# Tuning a minibinder against a Flavobacterium Hpt domain

The target is an Hpt domain-containing protein from Flavobacterium sp., and the binder is a helical miniprotein of 75 residues.

Target sequence: MAINYNLAKVFALADGDTDFVLKIARIFVEDVPKDLKELEKAIKQKKYEEAFLFAHKIKPSLELFGMLITHDDIILIESWAQLKGKRKEIAATFDSIKIQIGKAIKEIKKDYSIQ

Starting binder: MVSFFERIFEEFVELLIKRLKRNPGGEPTVFSTYAELGDDAFEYFLRAFKEYFKDEDKDEAERILKEIKRLRRRR

Co-folded model of the target and the binder:
């Protein structure tokens, strides 16, 4: 049982199509790290509109993959961007998101034999 | 440029259509599954659904979406 993600909702949508679940898992593993890297860059450069955009783009996949704590944290990033906060106010939250997504991707790659 | 989220939800729309075509009698189960998407995921599903049907089959799109939304209103 994976600790850092849950694909139960994707399995329900797939109705036994394990190739579909694998496709969705591959998309997450390939693309979410790219958006996370862009989010990190936007935060460091205080590009608030870009930070909001990339946080907003990542957010629904966290919900879909059952990453509820990370989903709550990404919402904090969105709020920070809208309020044009200071980087030190959000650094720990972003580090937590980065760690949790990294753990989830490591587990997904193992569980679905993705490289 | 197509975003990561658009690609995932495009796949969900395509799967919905394939399931409806494969199993005409299974619509309530298929619609119920999509009605259970969380609010953030459902918002992106709606965007992909509207794009899929933007130029064709508008009556079928309206029927499908109306029923999925009806099932969601029990929240």
């Amino acid at each position: 049982m994976a600790i850092n993600y849950n694909l139960a909702k994707v399995f329900a949508l797939a109705d036994g199509d394990t190739d579909f679940v694998l496709k969705i898992a591959r998309i997450f593993v390939e693309d979410v790290p790219k958006d996370l890297k862009e989010l990190e860059k936007a935060i460091k450069q205080k590009k608030y509109e870009e930070a909001f955009l990339f946080a907003h783009k990542i957010k629904p996949s966290l919900e879909l993959f059952g990453m509820l704590i990370t989903h709550d944290d990404i919402i904090l990033i969105e709020s920070w961007a809208q309020l044009k906060g200071k980087r030190k106010e959000i650094a720990a939250t972003f580090d937590s998101i980065k760690i949790q997504i990294g753990k989830a991707i490591k587990e997904i790659k193992k569980d679905y034999s993705i490289q | 440029m197509v975003s990561f989220f658009e690609r995932i939800f495009e796949e969900f729309v395509e799967l919905l259509i394939k399931r409806l075509k494969r199993n005409p009698g299974g619509e309530p189960t298929v619609f119920s599954t999509y009605a259970e998407l969380g609010d953030d995921a459902f918002e992106y599903f709606l965007r992909a659904f509207k794009e899929y049907f933007k130029d064709e089959d508008k009556d079928e799109a309206e029927r499908i979406l109306k029923e999925i939304k009806r099932l969601r209103r029990r929240r």

The target's site is mostly helical. Leu13, Phe20, Ile24, Ile27, Pro60 and Leu64 form a hydrophobic surface, bordered by polar residues such as Asp15, Asp17, His56, Lys59 and Glu63.

Every structure and effect described here is computed, with no experimental confirmation. Swaps always refer to binder residues, and each variant is compared with its parent, the best design so far.

## 1. Arg19Gln and Leu37Asn

Arg19Gln with Leu37Asn is predicted to diminish binding. In the parent, Arg19 forms a salt bridge with target Asp15 and a hydrogen bond to the backbone of target Leu13, while Leu37 grazes the site from a loop. The variant cannot be placed reliably. Losing the charge may matter, but the two effects cannot be separated.

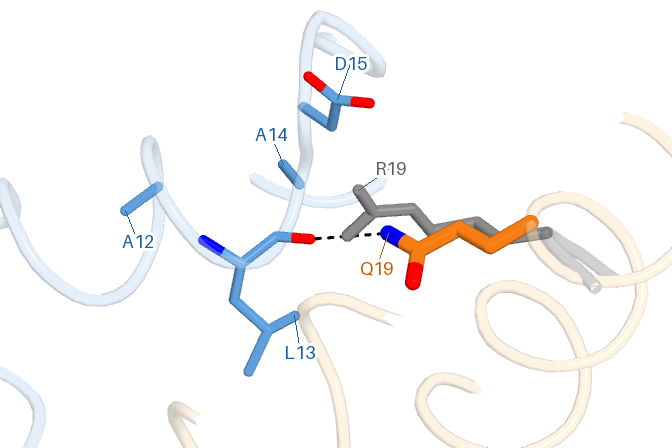
Arg19Gln near target Leu13 and Asp15, with the old side chain gray, the new one orange and target residues blue. These views use one predicted model apiece and draw its polar contacts as dashes; a bond that most other predictions lack is treated as absent in the text.

## 2. Phe4His and Gly38Arg

Combining Phe4His and Gly38Arg is computed to be highly unfavorable. The binder's Phe4 rests against target Ile27 and Asp31, and its Gly38 skims target Glu63. No dependable complex emerges. Histidine is more polar than phenylalanine and arginine could crowd the loop, so either may be responsible.

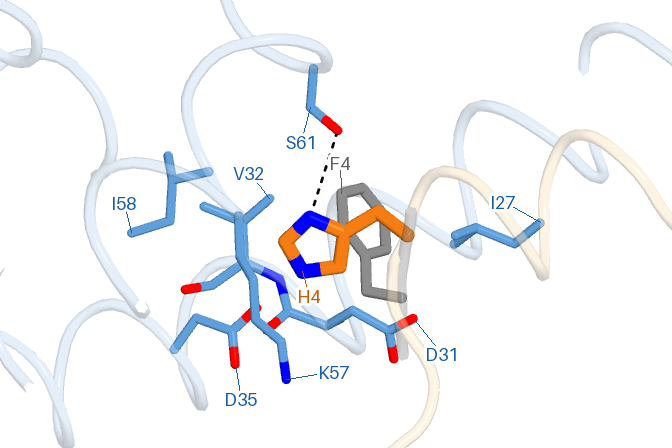
Phe4His beside target Ile27, Asp31 and Lys57.

## 3. Leu15Met and Thr33Val

With Leu15Met and Thr33Val, predicted affinity is much lower. The parent sets Leu15 against target Phe20 and Thr33 against target Ala12 and Leu13. Both swaps are chemically mild, yet the binding mode becomes uncertain, and the contacts do not explain why.

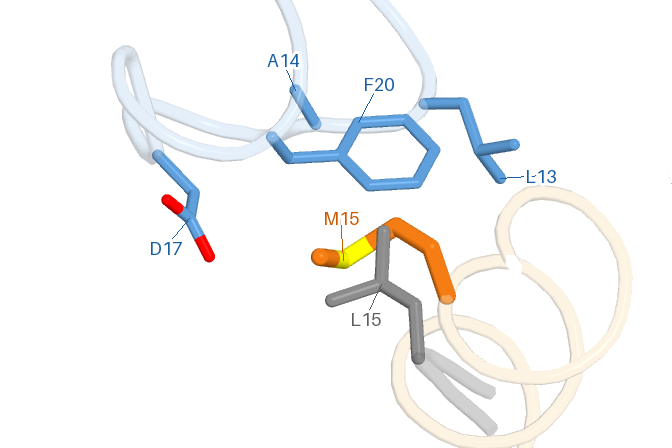
Leu15Met near target Ala14, Asp17 and Phe20.

## 4. Glu11Val and Gly38Leu

The variant carrying Glu11Val and Gly38Leu is expected to be a far weaker binder. The parent's Glu11 touches target Phe20 and pairs with target Lys23. Valine removes that charge, while leucine restricts a loop backbone that glycine leaves flexible. Without a trustworthy structure, the cause stays open.

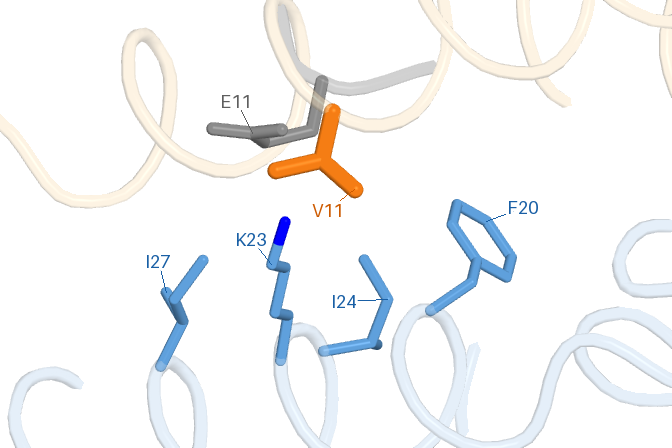
Glu11Val facing target Phe20 and Lys23.

## 5. Glu36Ala

Glu36Ala leaves predicted affinity about the same. The binder's Glu36 hydrogen-bonds to target Lys9 through its backbone, which may explain why the side chain is dispensable. Alanine only brushes that lysine, and the binder's first helix trades some packing contacts for others. The swap is not kept.

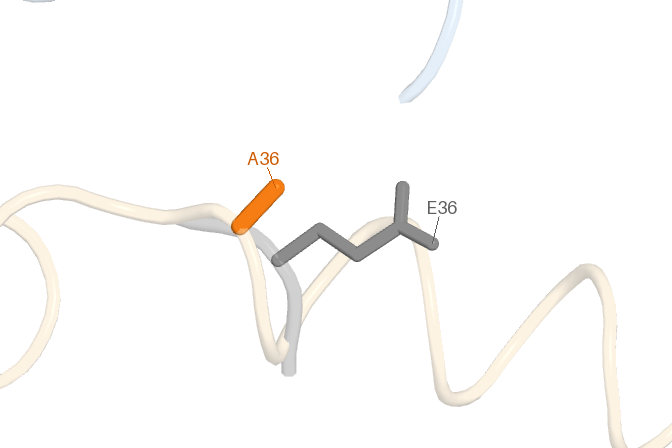
Glu36Ala, with no target residue close enough to draw.

## 6. Tyr34Ser

Tyr34Ser is predicted to diminish binding sharply. In the parent, this ring on the second helix lies against target Leu13, whereas the variant has no well-defined placement. Serine is probably too small and polar to cover that leucine.

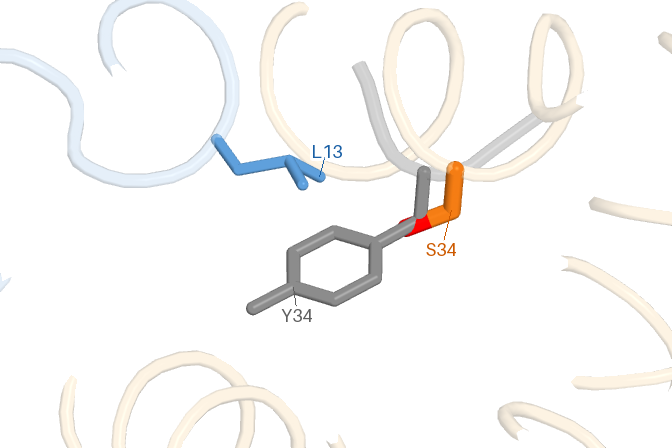
Tyr34Ser next to target Leu13.

## 7. Phe12Leu and Leu37Ser

Together, Phe12Leu and Leu37Ser give a much lower predicted affinity. The binder's Phe12 sits at the heart of the site, meeting target Leu13, Phe20, Ile24 and Leu64. Both swaps remove hydrophobic bulk, a plausible reason why the variant finds no clear fit, though neither is tested alone.

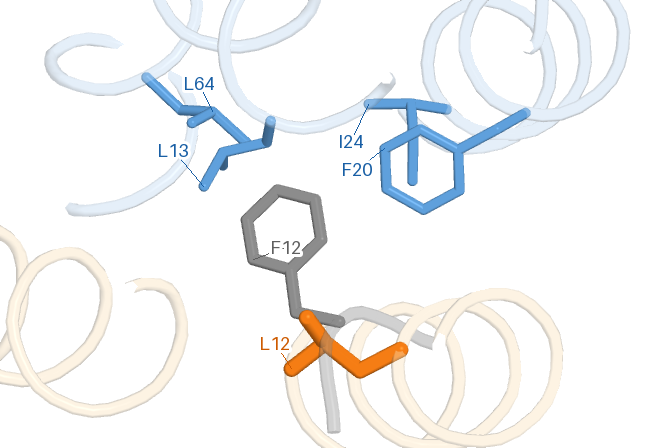
Phe12Leu among target Leu13, Phe20, Ile24 and Leu64.

## 8. Glu11Leu

Glu11Leu is computed to be roughly neutral, so the parent stays. Leucine keeps the contact with target Phe20 but gives up the salt bridge to target Lys23, and binder Leu15 now reaches target Ala14. The bridge seems expendable, suggesting that variant 4 suffers from valine's shape or from Gly38Leu.

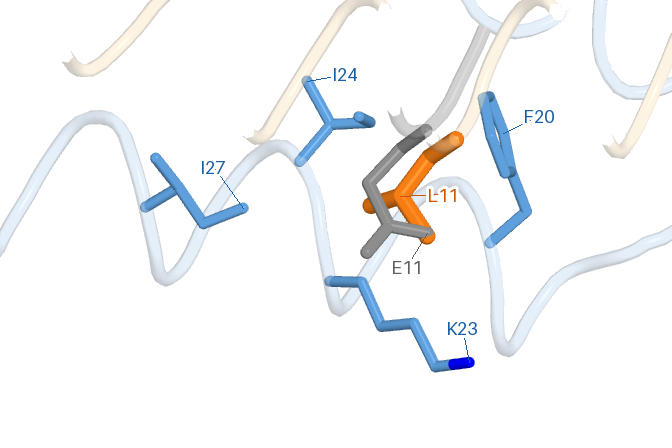
Glu11Leu alongside target Phe20 and Lys23.

## 9. Arg7Tyr and Phe12Tyr

Arg7Tyr plus Phe12Tyr is expected to make a much weaker binder. One swap removes a salt bridge to target Asp31, and the other adds a hydroxyl to a ring surrounded by nonpolar target residues. Burying an unpaired hydroxyl is usually costly, but the modelled complex is too uncertain to assign blame.

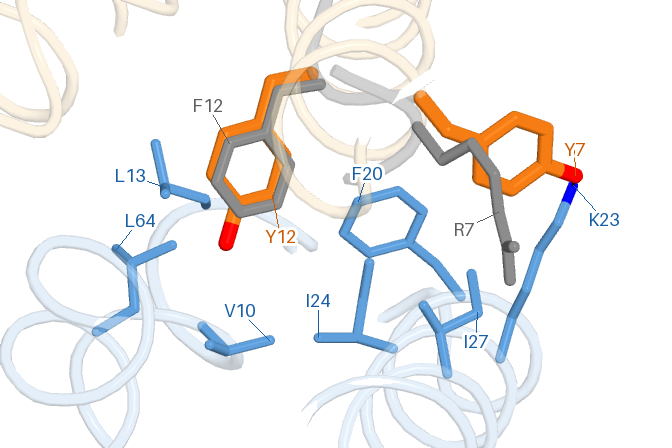
Phe12Tyr and Arg7Tyr with target Leu13, Phe20, Ile24 and Ile27.

## 10. Phe9Leu

Predicted affinity is lower with Phe9Leu. The parent's Phe9 leans on target Pro60, and the variant's position is unresolved. Aromatic faces stack well on proline rings, an interaction that leucine may be unable to replace.

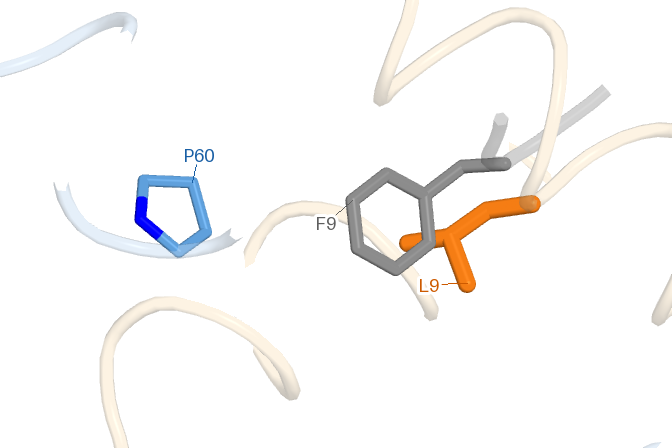
Phe9Leu beside target Pro60.

## 11. Tyr34Arg

Tyr34Arg is computed to be strongly unfavorable. It replaces the ring covering target Leu13 with a long, charged chain, and no convincing complex results. Since serine also fares badly, this position appears to need a broad nonpolar surface, which length alone cannot supply.

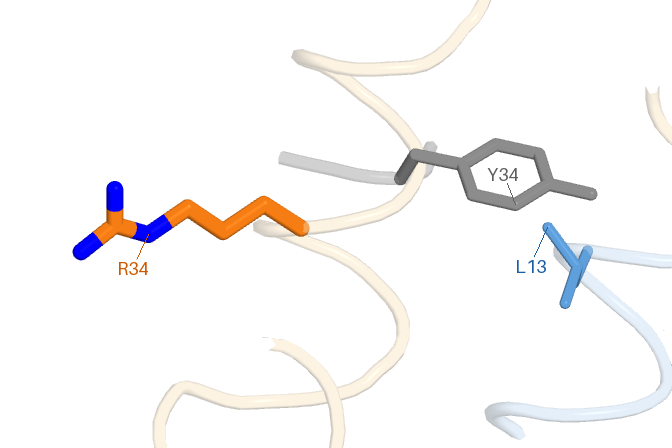
Tyr34Arg next to target Leu13.

## 12. Ile8Leu and Ala41His

Pairing Ile8Leu with Ala41His is predicted to diminish binding greatly. In the parent, Ile8 nestles against target Ile24 and Ile27, and the backbone of Ala41 hydrogen-bonds to target Glu63. The variant lacks a reliable arrangement. Altered branching at position 8 or a rigid, polar ring at 41 could each disturb the fit.

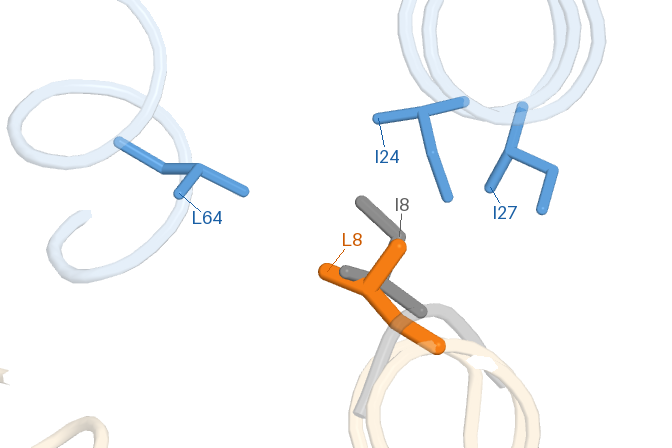
Ile8Leu near target Ile24, Ile27 and Leu64.

## 13. Glu11Asp

Glu11Asp is expected to bind about as well as the parent and is not carried forward. The shorter acid still touches target Phe20 and pairs with target Lys23. Elsewhere, a backbone hydrogen bond to target Glu63 passes from binder Asp40 to Gly38. Position 11 again looks tolerant.

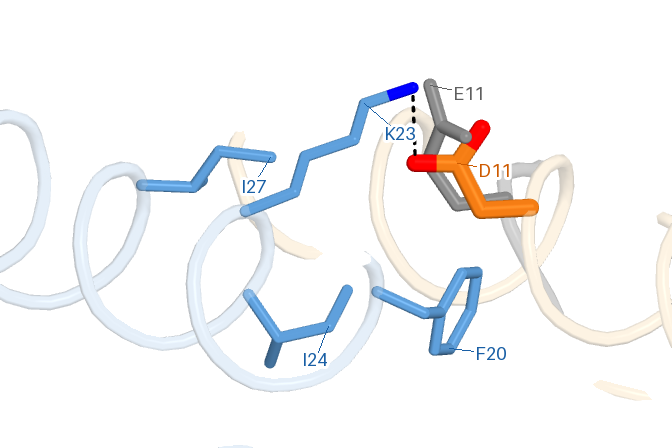
Glu11Asp facing target Phe20 and Lys23.

## 14. Leu37Gly

Leu37Gly makes predicted affinity far lower. The parent's Leu37 only grazes target Lys9, Leu13 and Leu64, so direct contacts hardly explain the loss of a defined binding mode. The leucine may instead support the binder's loop, which glycine would loosen. Its removal could also contribute in variants 1 and 7.

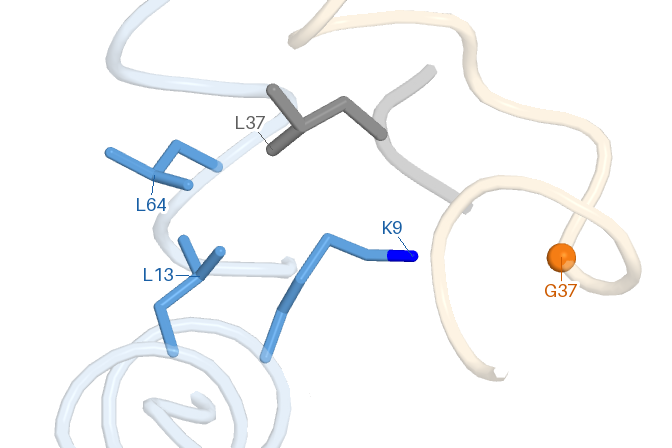
Leu37Gly overlaid on the parent's pose, near target Lys9, Leu13 and Leu64.

## 15. Leu15Lys and Asp40Glu

Leu15Lys with Asp40Glu is predicted to boost binding. Lysine preserves leucine's packing on target Phe20, adds target Ala14 and forms a salt bridge with target Asp17. A hydrocarbon stem with a charged tip suits this boundary between oily and acidic surfaces.

Binder Glu40 keeps the salt bridge to target Lys59 and now touches target His56. It gives up contacts with target Pro60, Glu63 and His71, but also escapes the like charge of that glutamate. The whole binder shifts, and either swap could drive the gain. This variant becomes the parent.

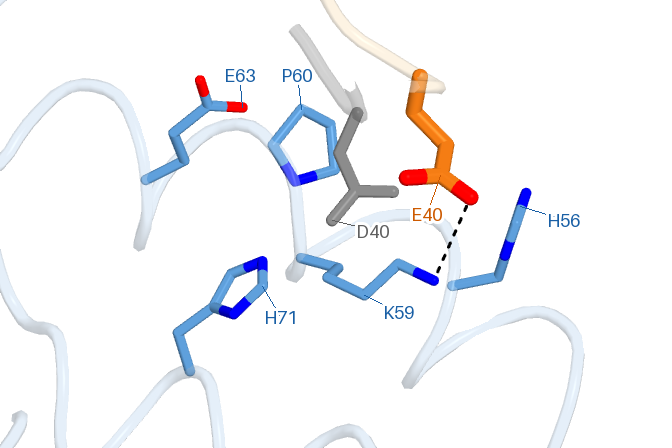
Asp40Glu among target His56, Lys59, Pro60, Glu63 and His71.

## 16. Phe4Leu and Leu37Arg

Adding Phe4Leu and Leu37Arg is computed to be very unfavorable. The parent's Phe4 contacts target Ile27, while its Leu37 remains at the fringe of the site. The variant cannot be positioned with confidence. Variant 14 makes the loss of Leu37 a suspect, although removing the ring may hurt too.

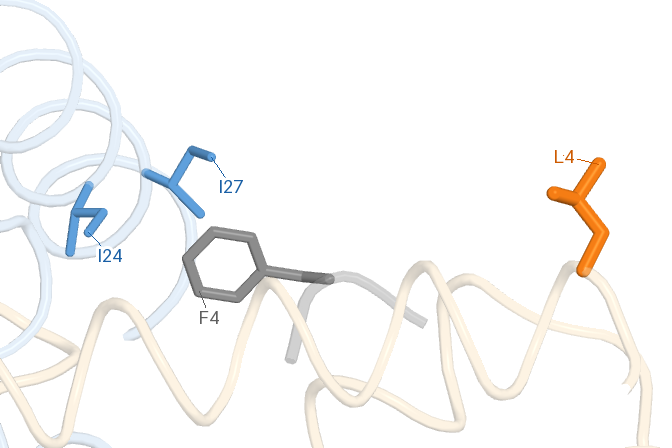
Phe4Leu overlaid on the parent's pose, beside target Ile24 and Ile27.

## 17. Arg22Gln and Glu40Asp

Arg22Gln with the reversal Glu40Asp is expected to give a weaker binder. In the current parent, Arg22 forms a salt bridge with target Asp15, whereas glutamine makes no lasting contact. Binder Asp40 still pairs with target Lys59 but exchanges target His56 for Pro60. The lost bridge, the shorter acid or both may be responsible, and neither swap is kept.

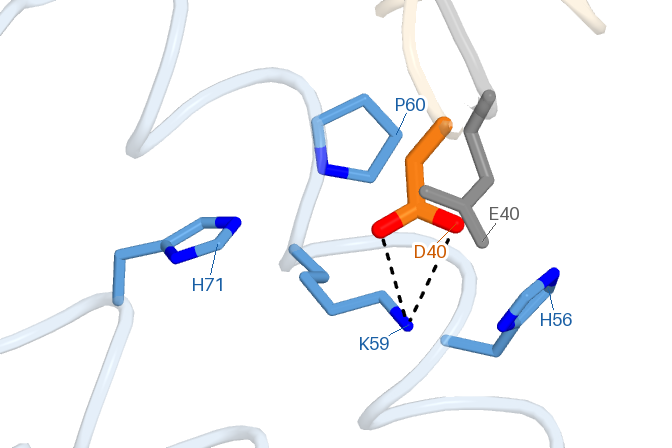
Glu40Asp near target His56, Lys59 and Pro60.

## 18. Ala41Leu

Ala41Leu is predicted to boost binding substantially. Alanine scarcely reaches target Glu63, but leucine extends from the third helix onto target Pro60, Glu63 and Leu64. It probably fills spare hydrophobic space, for which the histidine of variant 12 may be less suited. Binder Phe5 and Phe9 lose touch with target Leu64, while binder Val30 gains target Leu13 and binder Glu40 hydrogen-bonds to target His56. This is the new parent.

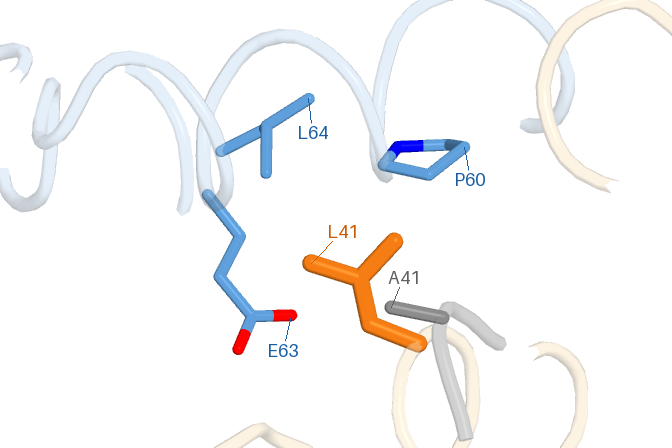
Ala41Leu against target Pro60, Glu63 and Leu64.

## 19. Ile17Val and Ser32Glu

With Ile17Val and Ser32Glu, predicted affinity is essentially unchanged. Neither position makes a persistent target contact before or after, consistent with the neutral result. The parent is retained.

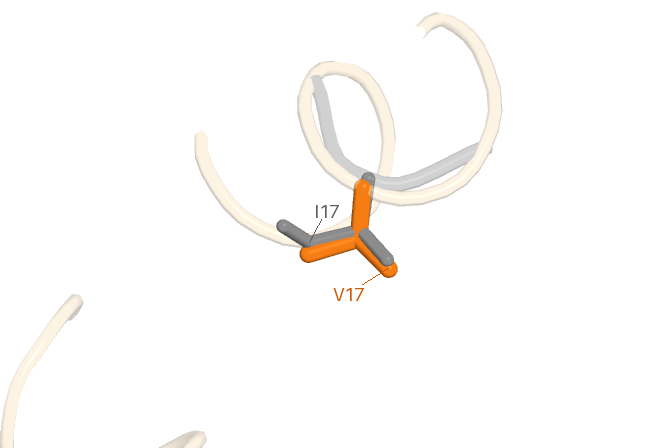
Ile17Val, with no target residue near enough to show.

## The resulting design

Variant 18 is the best overall. It carries Leu15Lys, Asp40Glu and Ala41Leu, has a confidently modelled interface and is expected to bind far more strongly than the starting design.

Final binder: MVSFFERIFEEFVEKLIKRLKRNPGGEPTVFSTYAELGDELFEYFLRAFKEYFKDEDKDEAERILKEIKRLRRRR

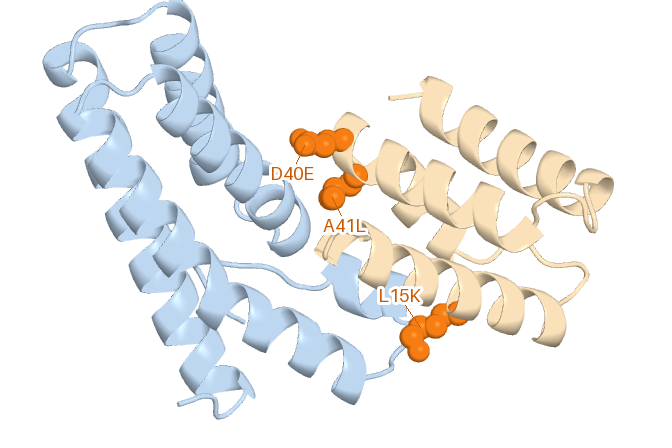
The final complex, with the target pale blue, the binder pale orange and side chains that differ from the start as orange spheres.

## What this target wants from a binder

The predictions favor a hydrophobic center. Binder Phe4, Ile8 and Phe12 cover the patch around target Phe20, Ile24 and Ile27, while binder Val30, Thr33 and Tyr34 gather around target Leu13. Binder Phe5 and Leu41 meet target Pro60, and leucine at 41 is the only gain traced to a single swap.

At the rim, they favor long side chains of complementary charge: binder Lys15 for target Asp17, binder Arg19 and Arg22 for target Asp15, and binder Glu40 for target Lys59. These preferences come from paired swaps, so individual contributions remain uncertain.

The predictions argue against replacing binder Tyr34 with a small polar or charged residue, Phe9 with leucine, or Leu37 with glycine, however light its contacts look. Changes at binder Phe4, Phe12 and Gly38 also appear risky, though they occur only in pairs. There is more freedom at binder positions 17, 32 and 36, and position 11 accepts leucine or aspartate with little predicted effect.